Student: The target is cytochrome c from Rhodocyclales: MRKIAIVIGMLAFASLAQGADAGSPQTNYMLHCSGCHGVDGSGSPGAGIPTMVNTLGHFLRVSGGRDFLVQVPGTSQSALPNGAVAELLNWILGKFSPTEIPPGSSPYSEQEVARLRNQPLDDVPAFRAEIVGRLKGIGIVIE
The starting design is a 68-residue minibinder: QSYSARLLRRYKRLLELFRALTSDPDDLREFAERAEQQFEREVAESGDAGGEEALRQLRRYIRDYLNQ

This is the structural model for those sequences.
Amino acid sequence: MRKIAIVIGMLAFASLAQGADAGSPQTNYMLHCSGCHGVDGSGSPGAGIPTMVNTLGHFLRVSGGRDFLVQVPGTSQSALPNGAVAELLNWILGKFSPTEIPPGSSPYSEQEVARLRNQPLDDVPAFRAEIVGRLKGIGIVIE
Amino acid sequence: QSYSARLLRRYKRLLELFRALTSDPDDLREFAERAEQQFEREVAESGDAGGEEALRQLRRYIRDYLNQ
Repeated sequence: MRKIAIVIGMLAFASLAQGADAGSPQTNYMLHCSGCHGVDGSGSPGAGIPTMVNTLGHFLRVSGGRDFLVQVPGTSQSALPNGAVAELLNWILGKFSPTEIPPGSSPYSEQEVARLRNQPLDDVPAFRAEIVGRLKGIGIVIE
Repeated sequence: QSYSARLLRRYKRLLELFRALTSDPDDLREFAERAEQQFEREVAESGDAGGEEALRQLRRYIRDYLNQ
């Protein structure tokens, strides 16, 4: 008399793969941004990729600057979901330009990213130049 | 050099650069897992004949990477 017991002993490994679809901001920066902006955010100014270091937070001070950071092709055209893009932008600002972030600024939200991401800029250099001009008008000179 | 070979070299470089950001084993594991997933998508989308072999090579590299 032999019992054949099929024991499906699949130990459920904890599917706590946080960010299985999104990943952490640190991981996403390395995969999606660091190739052009550098590990340290310094960019390649000679190649037309301005530094983010001690600079990027100033964009939050003037009209269009906050929106621009979402609308640039590197951000808006990434494969990342909107929540991951929001977390990434918040991480980038805190990492490379914490002292330039205006007091009282809100973090980017998933909803804000979703709205802006679908509104790509027609002429990115021209729009950036307008923001740089607005910053100069309030006494902040950036490249 | 094939598309998959160039992509493999890029991803090995990203793994090494990421180790310069952190020594936390959990961060390194997460990055390696996400990098492998992204690499697999990119080689699959390319249709490059070398993609499966390149993916096997990346998996071996990651195994050694996580054991450092």
Where do they meet?

Tutor: Mostly along the target's stretch from Ala20 to Leu31, plus its Val39. On binder helix 1, Leu17, Phe18 and Leu21 together cover target Gln26, Met30 and Val39. On binder helix 2, Phe31 rests against target Thr27, Met30 and Leu31, while the binder's Asp27, Glu30 and Arg34 supply hydrogen bonds. All structures and binding effects here are computed predictions, not experimental measurements.

Student: Which is predicted to bind more strongly, the R10E/L21V mutant or the starting design?

Tutor: Neither; they look equivalent, so the starting design stays. Binder position 10, on helix 1, has no steady target contact as arginine or glutamate. Leu21 lies against target Met30 and Val39, whereas the shorter valine only grazes them and Gln26. Binder Asp27 also loses its hydrogen bond to target Gln26, with no evident net cost.

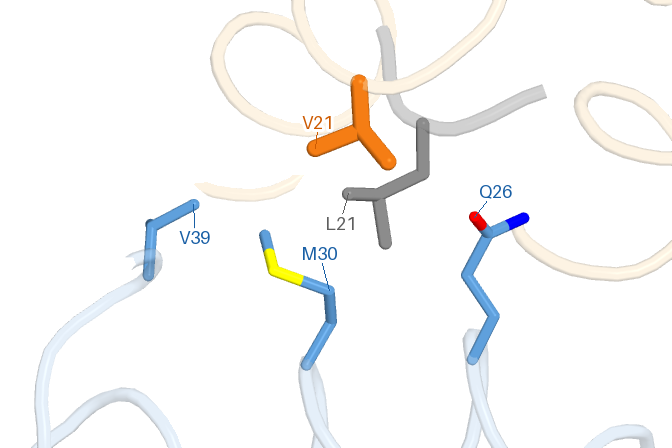
L21V beside target Gln26, Met30 and Val39, with the old side chain gray, the new one orange and target residues blue. These views use one predicted model apiece and draw its polar contacts as dashes; the text goes by what most predictions agree on, which may be fewer bonds.

Student: My colleague expects R10V to bind more poorly than the starting design. Is that true?

Tutor: Yes, it is predicted to be worse. Binder Arg10 has no lasting target contact, yet the valine mutant cannot be placed confidently on the target. The contacts don't explain this. Since glutamate is tolerated here, valine's lower preference for helices is a likelier cause than the lost positive charge.

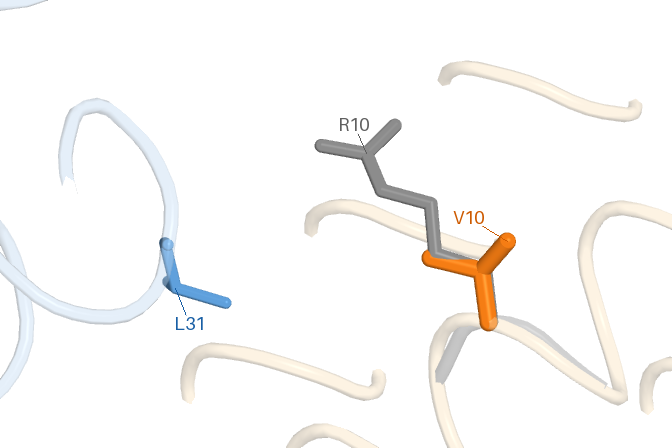
R10V laid onto the earlier design's pose, with target Leu31.

Student: Does Q38D improve predicted binding?

Tutor: No, it makes it worse. Gln38, on binder helix 2, just brushes target His32, and with aspartate no reliable binding arrangement emerges. A short, charged side chain may be poorly suited beside the target's nonpolar Leu31.

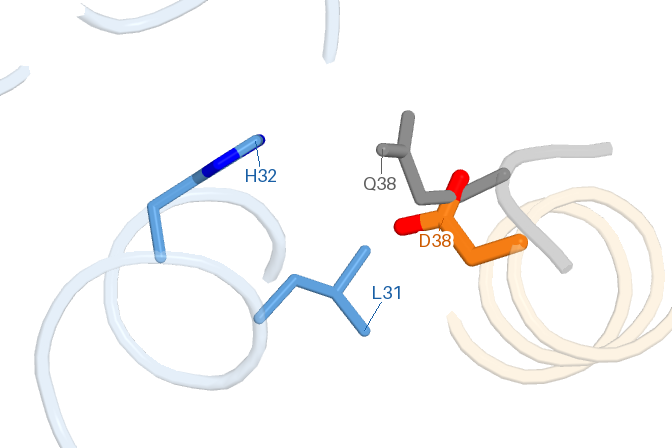
Q38D with target Leu31 and His32.

Student: What does R34V do to the modelled strength of the complex?

Tutor: It strengthens it, and this mutant becomes the best design so far. Arg34, on binder helix 2, hydrogen-bonds to the backbone of target Ala20, Asp21 and Ala22. Valine gives that up and sits against target Thr27 and Leu31. Binder Gln38 gains a hydrogen bond to target His32, while binder Asp27 loses its bond to Gln26. Compact nonpolar packing may be worth more here than bonds from a flexible arginine, which compete with water.

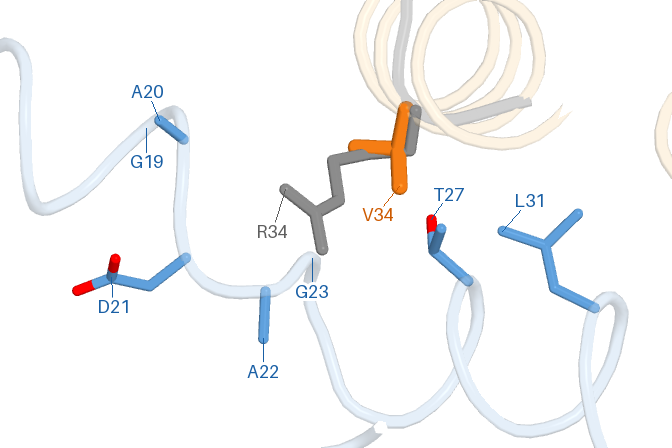
R34V with target Ala20, Asp21, Ala22, Thr27 and Leu31.

Student: With Val34 carried forward, should I expect F31M/A35M to boost binding?

Tutor: No, expect a steep decline. On binder helix 2, Phe31 covers target Thr27, Met30 and Leu31, and Ala35 lightly touches Leu31. The mutant has no dependable placement. Losing the flat ring could loosen the packing, or methionine could crowd position 35; the pair doesn't separate these possibilities.

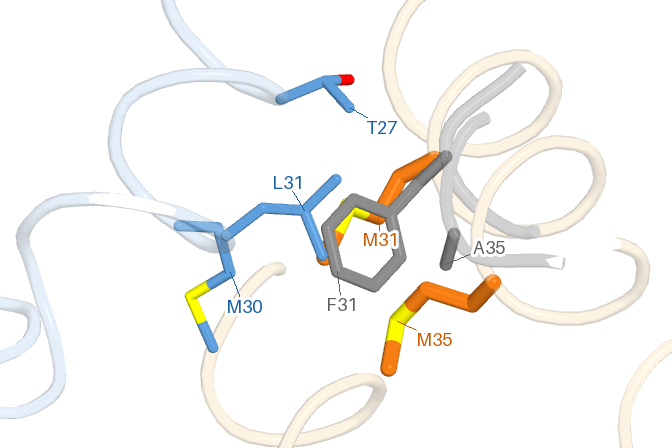
F31M/A35M with target Thr27, Met30 and Leu31.

Student: How does F18Y rank against the best design so far?

Tutor: The best design so far is predicted to bind more strongly. On binder helix 1, tyrosine keeps Phe18's contacts with target Gln26 and Met30 and adds a hydrogen bond to Gln26, but binder Gln38 loses its bond to target His32. The new bond may not repay the cost of drawing a hydroxyl out of water.

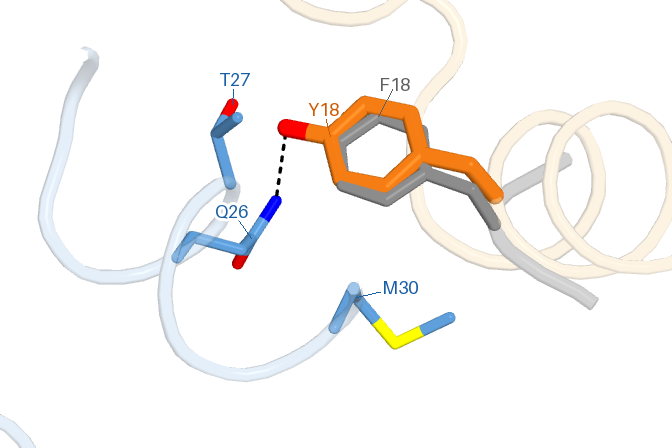
F18Y with target Gln26, Thr27 and Met30.

Student: Does L15M/Q37R bind more poorly, as my colleague predicts?

Tutor: No, it is predicted to bind more strongly, so both edits join Val34 in the best design so far. Binder position 15, on helix 1, has no steady target contact before or after. Position 37, on helix 2, only skims target Ala20 with either side chain. These contacts don't account for the gain, and neither edit can take the credit alone.

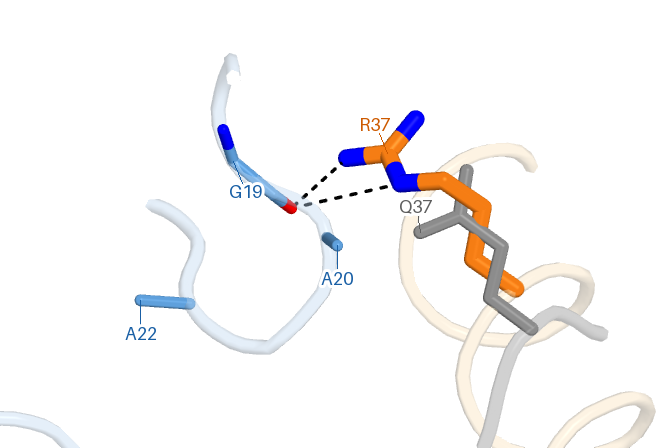
Q37R with target Gly19, Ala20 and Ala22.

Student: Does Q38L/Y65Q improve predicted binding?

Tutor: Yes, and both edits are carried forward. Binder Gln38 touches target Leu31 and hydrogen-bonds to His32; leucine drops the bond and nestles against both. Nearby, binder Val34 gains contact with target Ala22, and binder Ala35 settles against Leu31. Position 65, on binder helix 3, makes no lasting contact either way. A broader nonpolar patch around Leu38 is a plausible explanation, though that edit isn't tested alone.

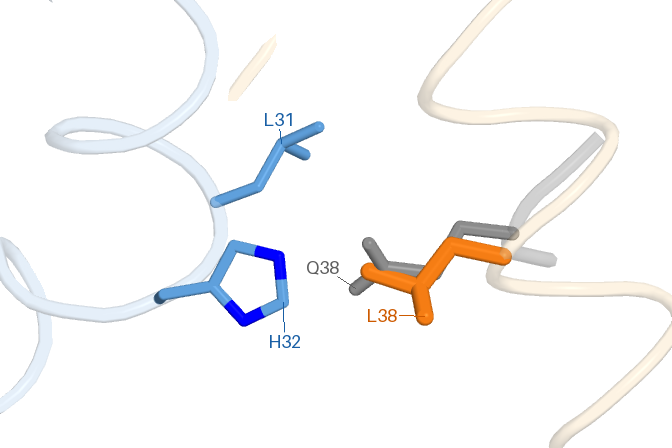
Q38L with target Leu31 and His32.

Student: What does K12E do to the computed strength of the complex?

Tutor: Nothing notable, and it isn't kept. Neither lysine nor glutamate at this spot on binder helix 1 steadily engages the target, which probably explains why the charge reversal is tolerated.

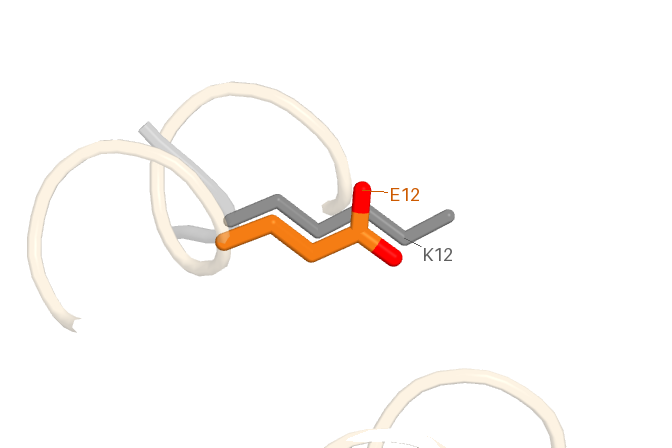
K12E, with no target residue close enough to be drawn.

Student: Should I expect A49P to boost binding?

Tutor: No, expect no real change, so Ala49 stays. It lies in a binder loop, and neither residue there holds a target contact. Loops can often accommodate proline's restricted backbone.

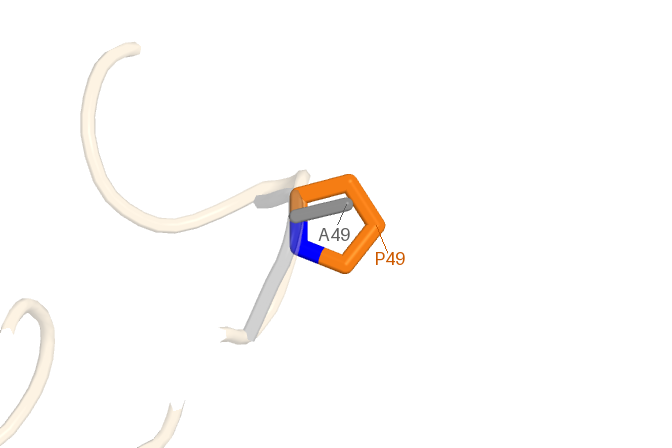
A49P, with no target residue within drawing range.

Student: Which should bind more strongly in the predictions, F18K/A35Y or the best design so far?

Tutor: The best design so far, by a wide margin. Binder Phe18 leans on target Gln26 and Met30, and binder Ala35 fits against Leu31. The mutant finds no convincing position. Lysine brings charge to a largely nonpolar contact, and tyrosine needs far more room than alanine; either or both could be responsible.

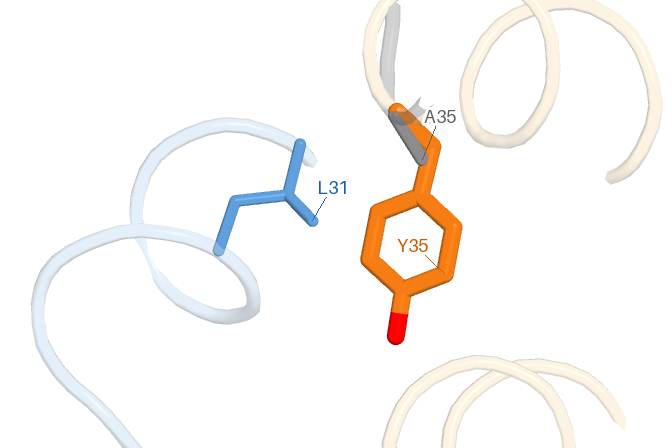
A35Y laid onto the earlier design's pose, with target Leu31.

Student: My colleague expects poorer binding from E40A/A49P. Do you agree?

Tutor: No, predicted binding is comparable, and neither edit is adopted. Binder position 40, on helix 2, and loop position 49 lack steady target contacts before and after. Binder Leu21 loses its contact with target Met30, which suggests that this particular contact is dispensable.

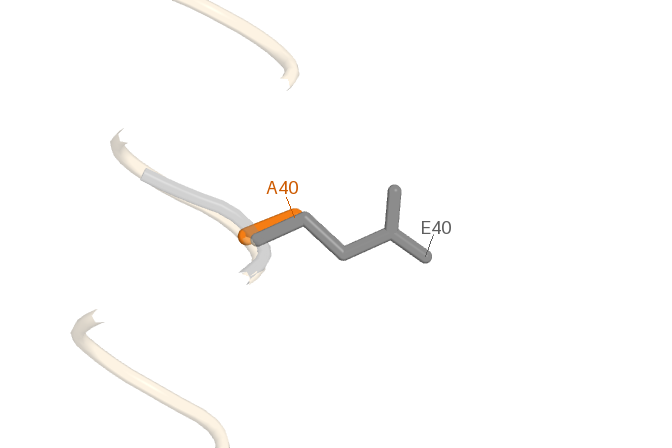
E40A, with no target residue near enough to show.

Student: Does E30D/E52P improve modelled binding?

Tutor: No, it makes it far worse. Glu30, on binder helix 2, hydrogen-bonds to target Thr27 and to both the side chain and backbone of Ser24. The shorter aspartate keeps those bonds and the contact with target Gly23, but no longer packs against Thr27; binder Leu38 picks up a contact with target Asp21. Such modest shifts hardly explain the drop. Binder position 52 has no steady target contact, but it lies in helix 3, where proline could disturb the fold. Neither edit is isolated.

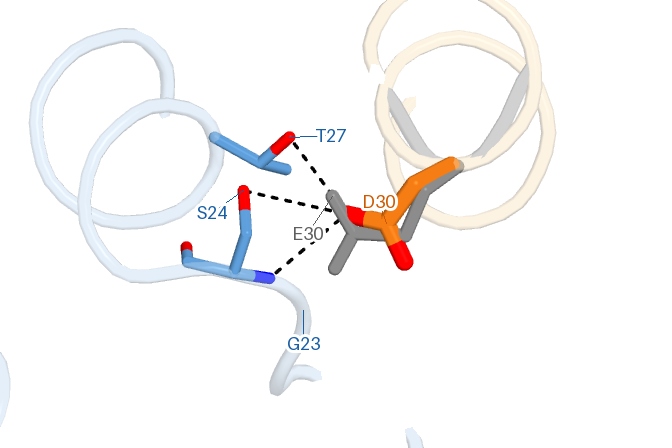
E30D with target Gly23, Ser24 and Thr27, the old binder laid onto the new pose.

Student: What does F18N/V34M do to the predicted strength of the complex?

Tutor: It weakens it greatly. Binder Phe18 covers target Gln26 and Met30, while binder Val34 fits among target Ala22, Thr27 and Leu31. The mutant's placement is too uncertain to assign contacts. Small, polar asparagine probably cannot replace the ring, and methionine may fit less neatly than valine, but their shares are unknown.

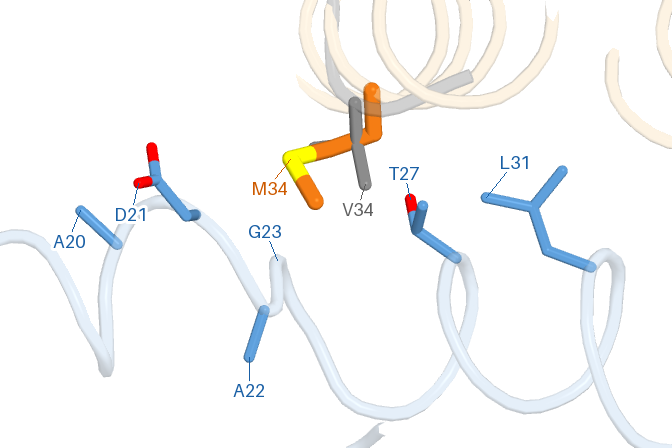
V34M with target Ala20, Asp21, Ala22, Gly23, Thr27 and Leu31.

Student: Should I expect a boost from E30K/A35G?

Tutor: No, expect a large decline. No trustworthy arrangement of the complex emerges. Lysine cannot accept hydrogen bonds from target Ser24 and Thr27 as binder Glu30 does. Glycine removes the methyl group that binder Ala35 sets against target Leu31, and it tends to loosen helices. Both edits could contribute.

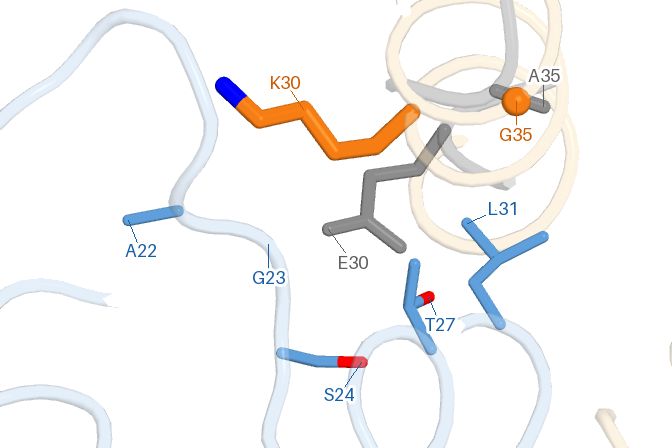
E30K/A35G with target Ala22, Gly23, Ser24, Thr27 and Leu31.

Student: Where does F18H/L38H rank against the best design so far?

Tutor: Far below it in predicted binding. Binder His18 still touches target Met30 but trades packing against Gln26 for a hydrogen bond. Binder His38 meets target Asp21, leaving the Leu31 and His32 surface that leucine covers. Binder Val34 also loses target Ala22 and Leu31, and binder Glu30 loses Gly23. Together, the more polar rings seem to unravel the nonpolar patch.

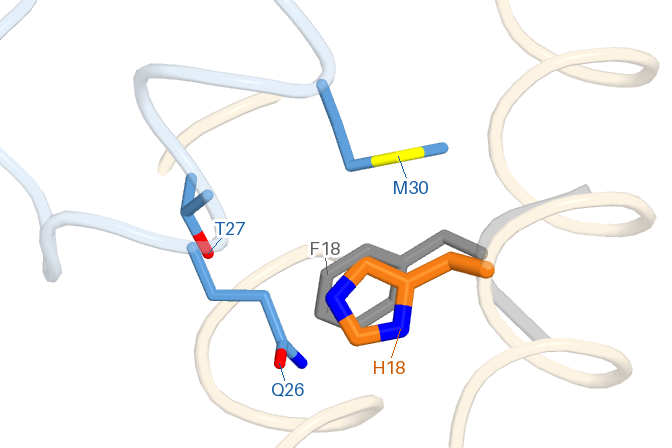
F18H with target Gln26, Thr27 and Met30.

Student: Is my colleague justified in expecting F18L/F31V to bind more poorly?

Tutor: Yes, it is predicted to be far worse. Both binder phenylalanines contact target Met30, with Phe18 also reaching target Gln26 and Phe31 reaching target Thr27 and Leu31. The mutant cannot be positioned with confidence. Both replacements are nonpolar, so size or ring shape probably matters at one position at least.

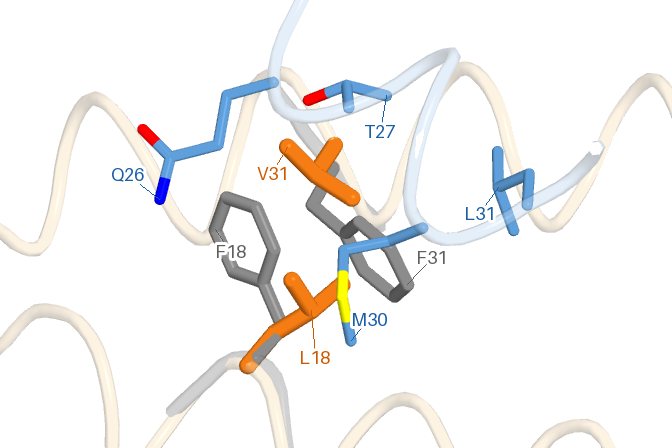
F18L/F31V laid onto the earlier design's pose, with target Gln26, Thr27, Met30 and Leu31.

Student: Which design comes out best overall?

Tutor: The one carrying L15M/R34V/Q37R/Q38L/Y65Q: QSYSARLLRRYKRLMELFRALTSDPDDLREFAEVAERLFEREVAESGDAGGEEALRQLRRYIRDQLNQ
It is predicted to bind far better than the starting design, with a confidently modelled interface.

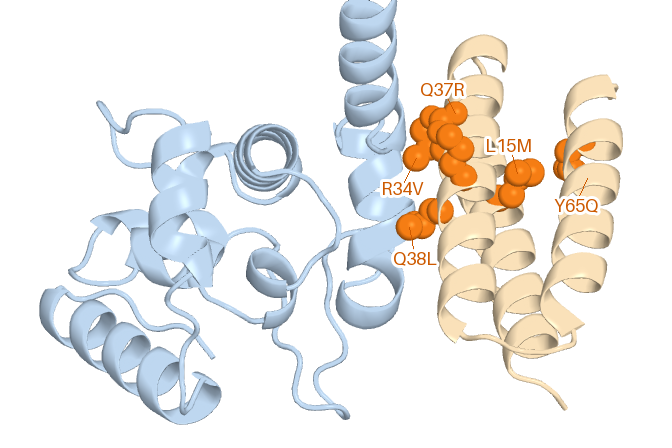
The whole final complex, with the target pale blue, the binder pale orange and side chains that differ from the start as orange spheres.

Student: So what does this target want from a binder?

Tutor: The predictions favor close nonpolar packing around target Met30 and Leu31. On the binder, that means phenylalanines at 18 and 31, a compact valine at 34, a small alanine at 35 and leucine at 38, although the evidence for Phe31, Ala35 and Leu38 comes from paired edits. In the final complex, binder Tyr11 and Leu14 also touch target Leu31, and binder Leu17 and Leu21 cover target Val39.

Polar contacts border that patch. Binder Glu30 bonds to target Ser24 and Thr27, binder Arg37 bonds to the backbone of target Ala20, and binder Arg41 forms a salt bridge with target Asp21, though none is tested alone.

The predictions disfavor polar replacements for binder Phe18, even ones that add a hydrogen bond, and aspartate at 38. Mutants that replace Phe31 or Glu30, or resize Ala35, also fare badly. Positions without target contacts often tolerate change, but valine at 10 and the mutant with proline at 52 suggest caution with poor helix formers even there.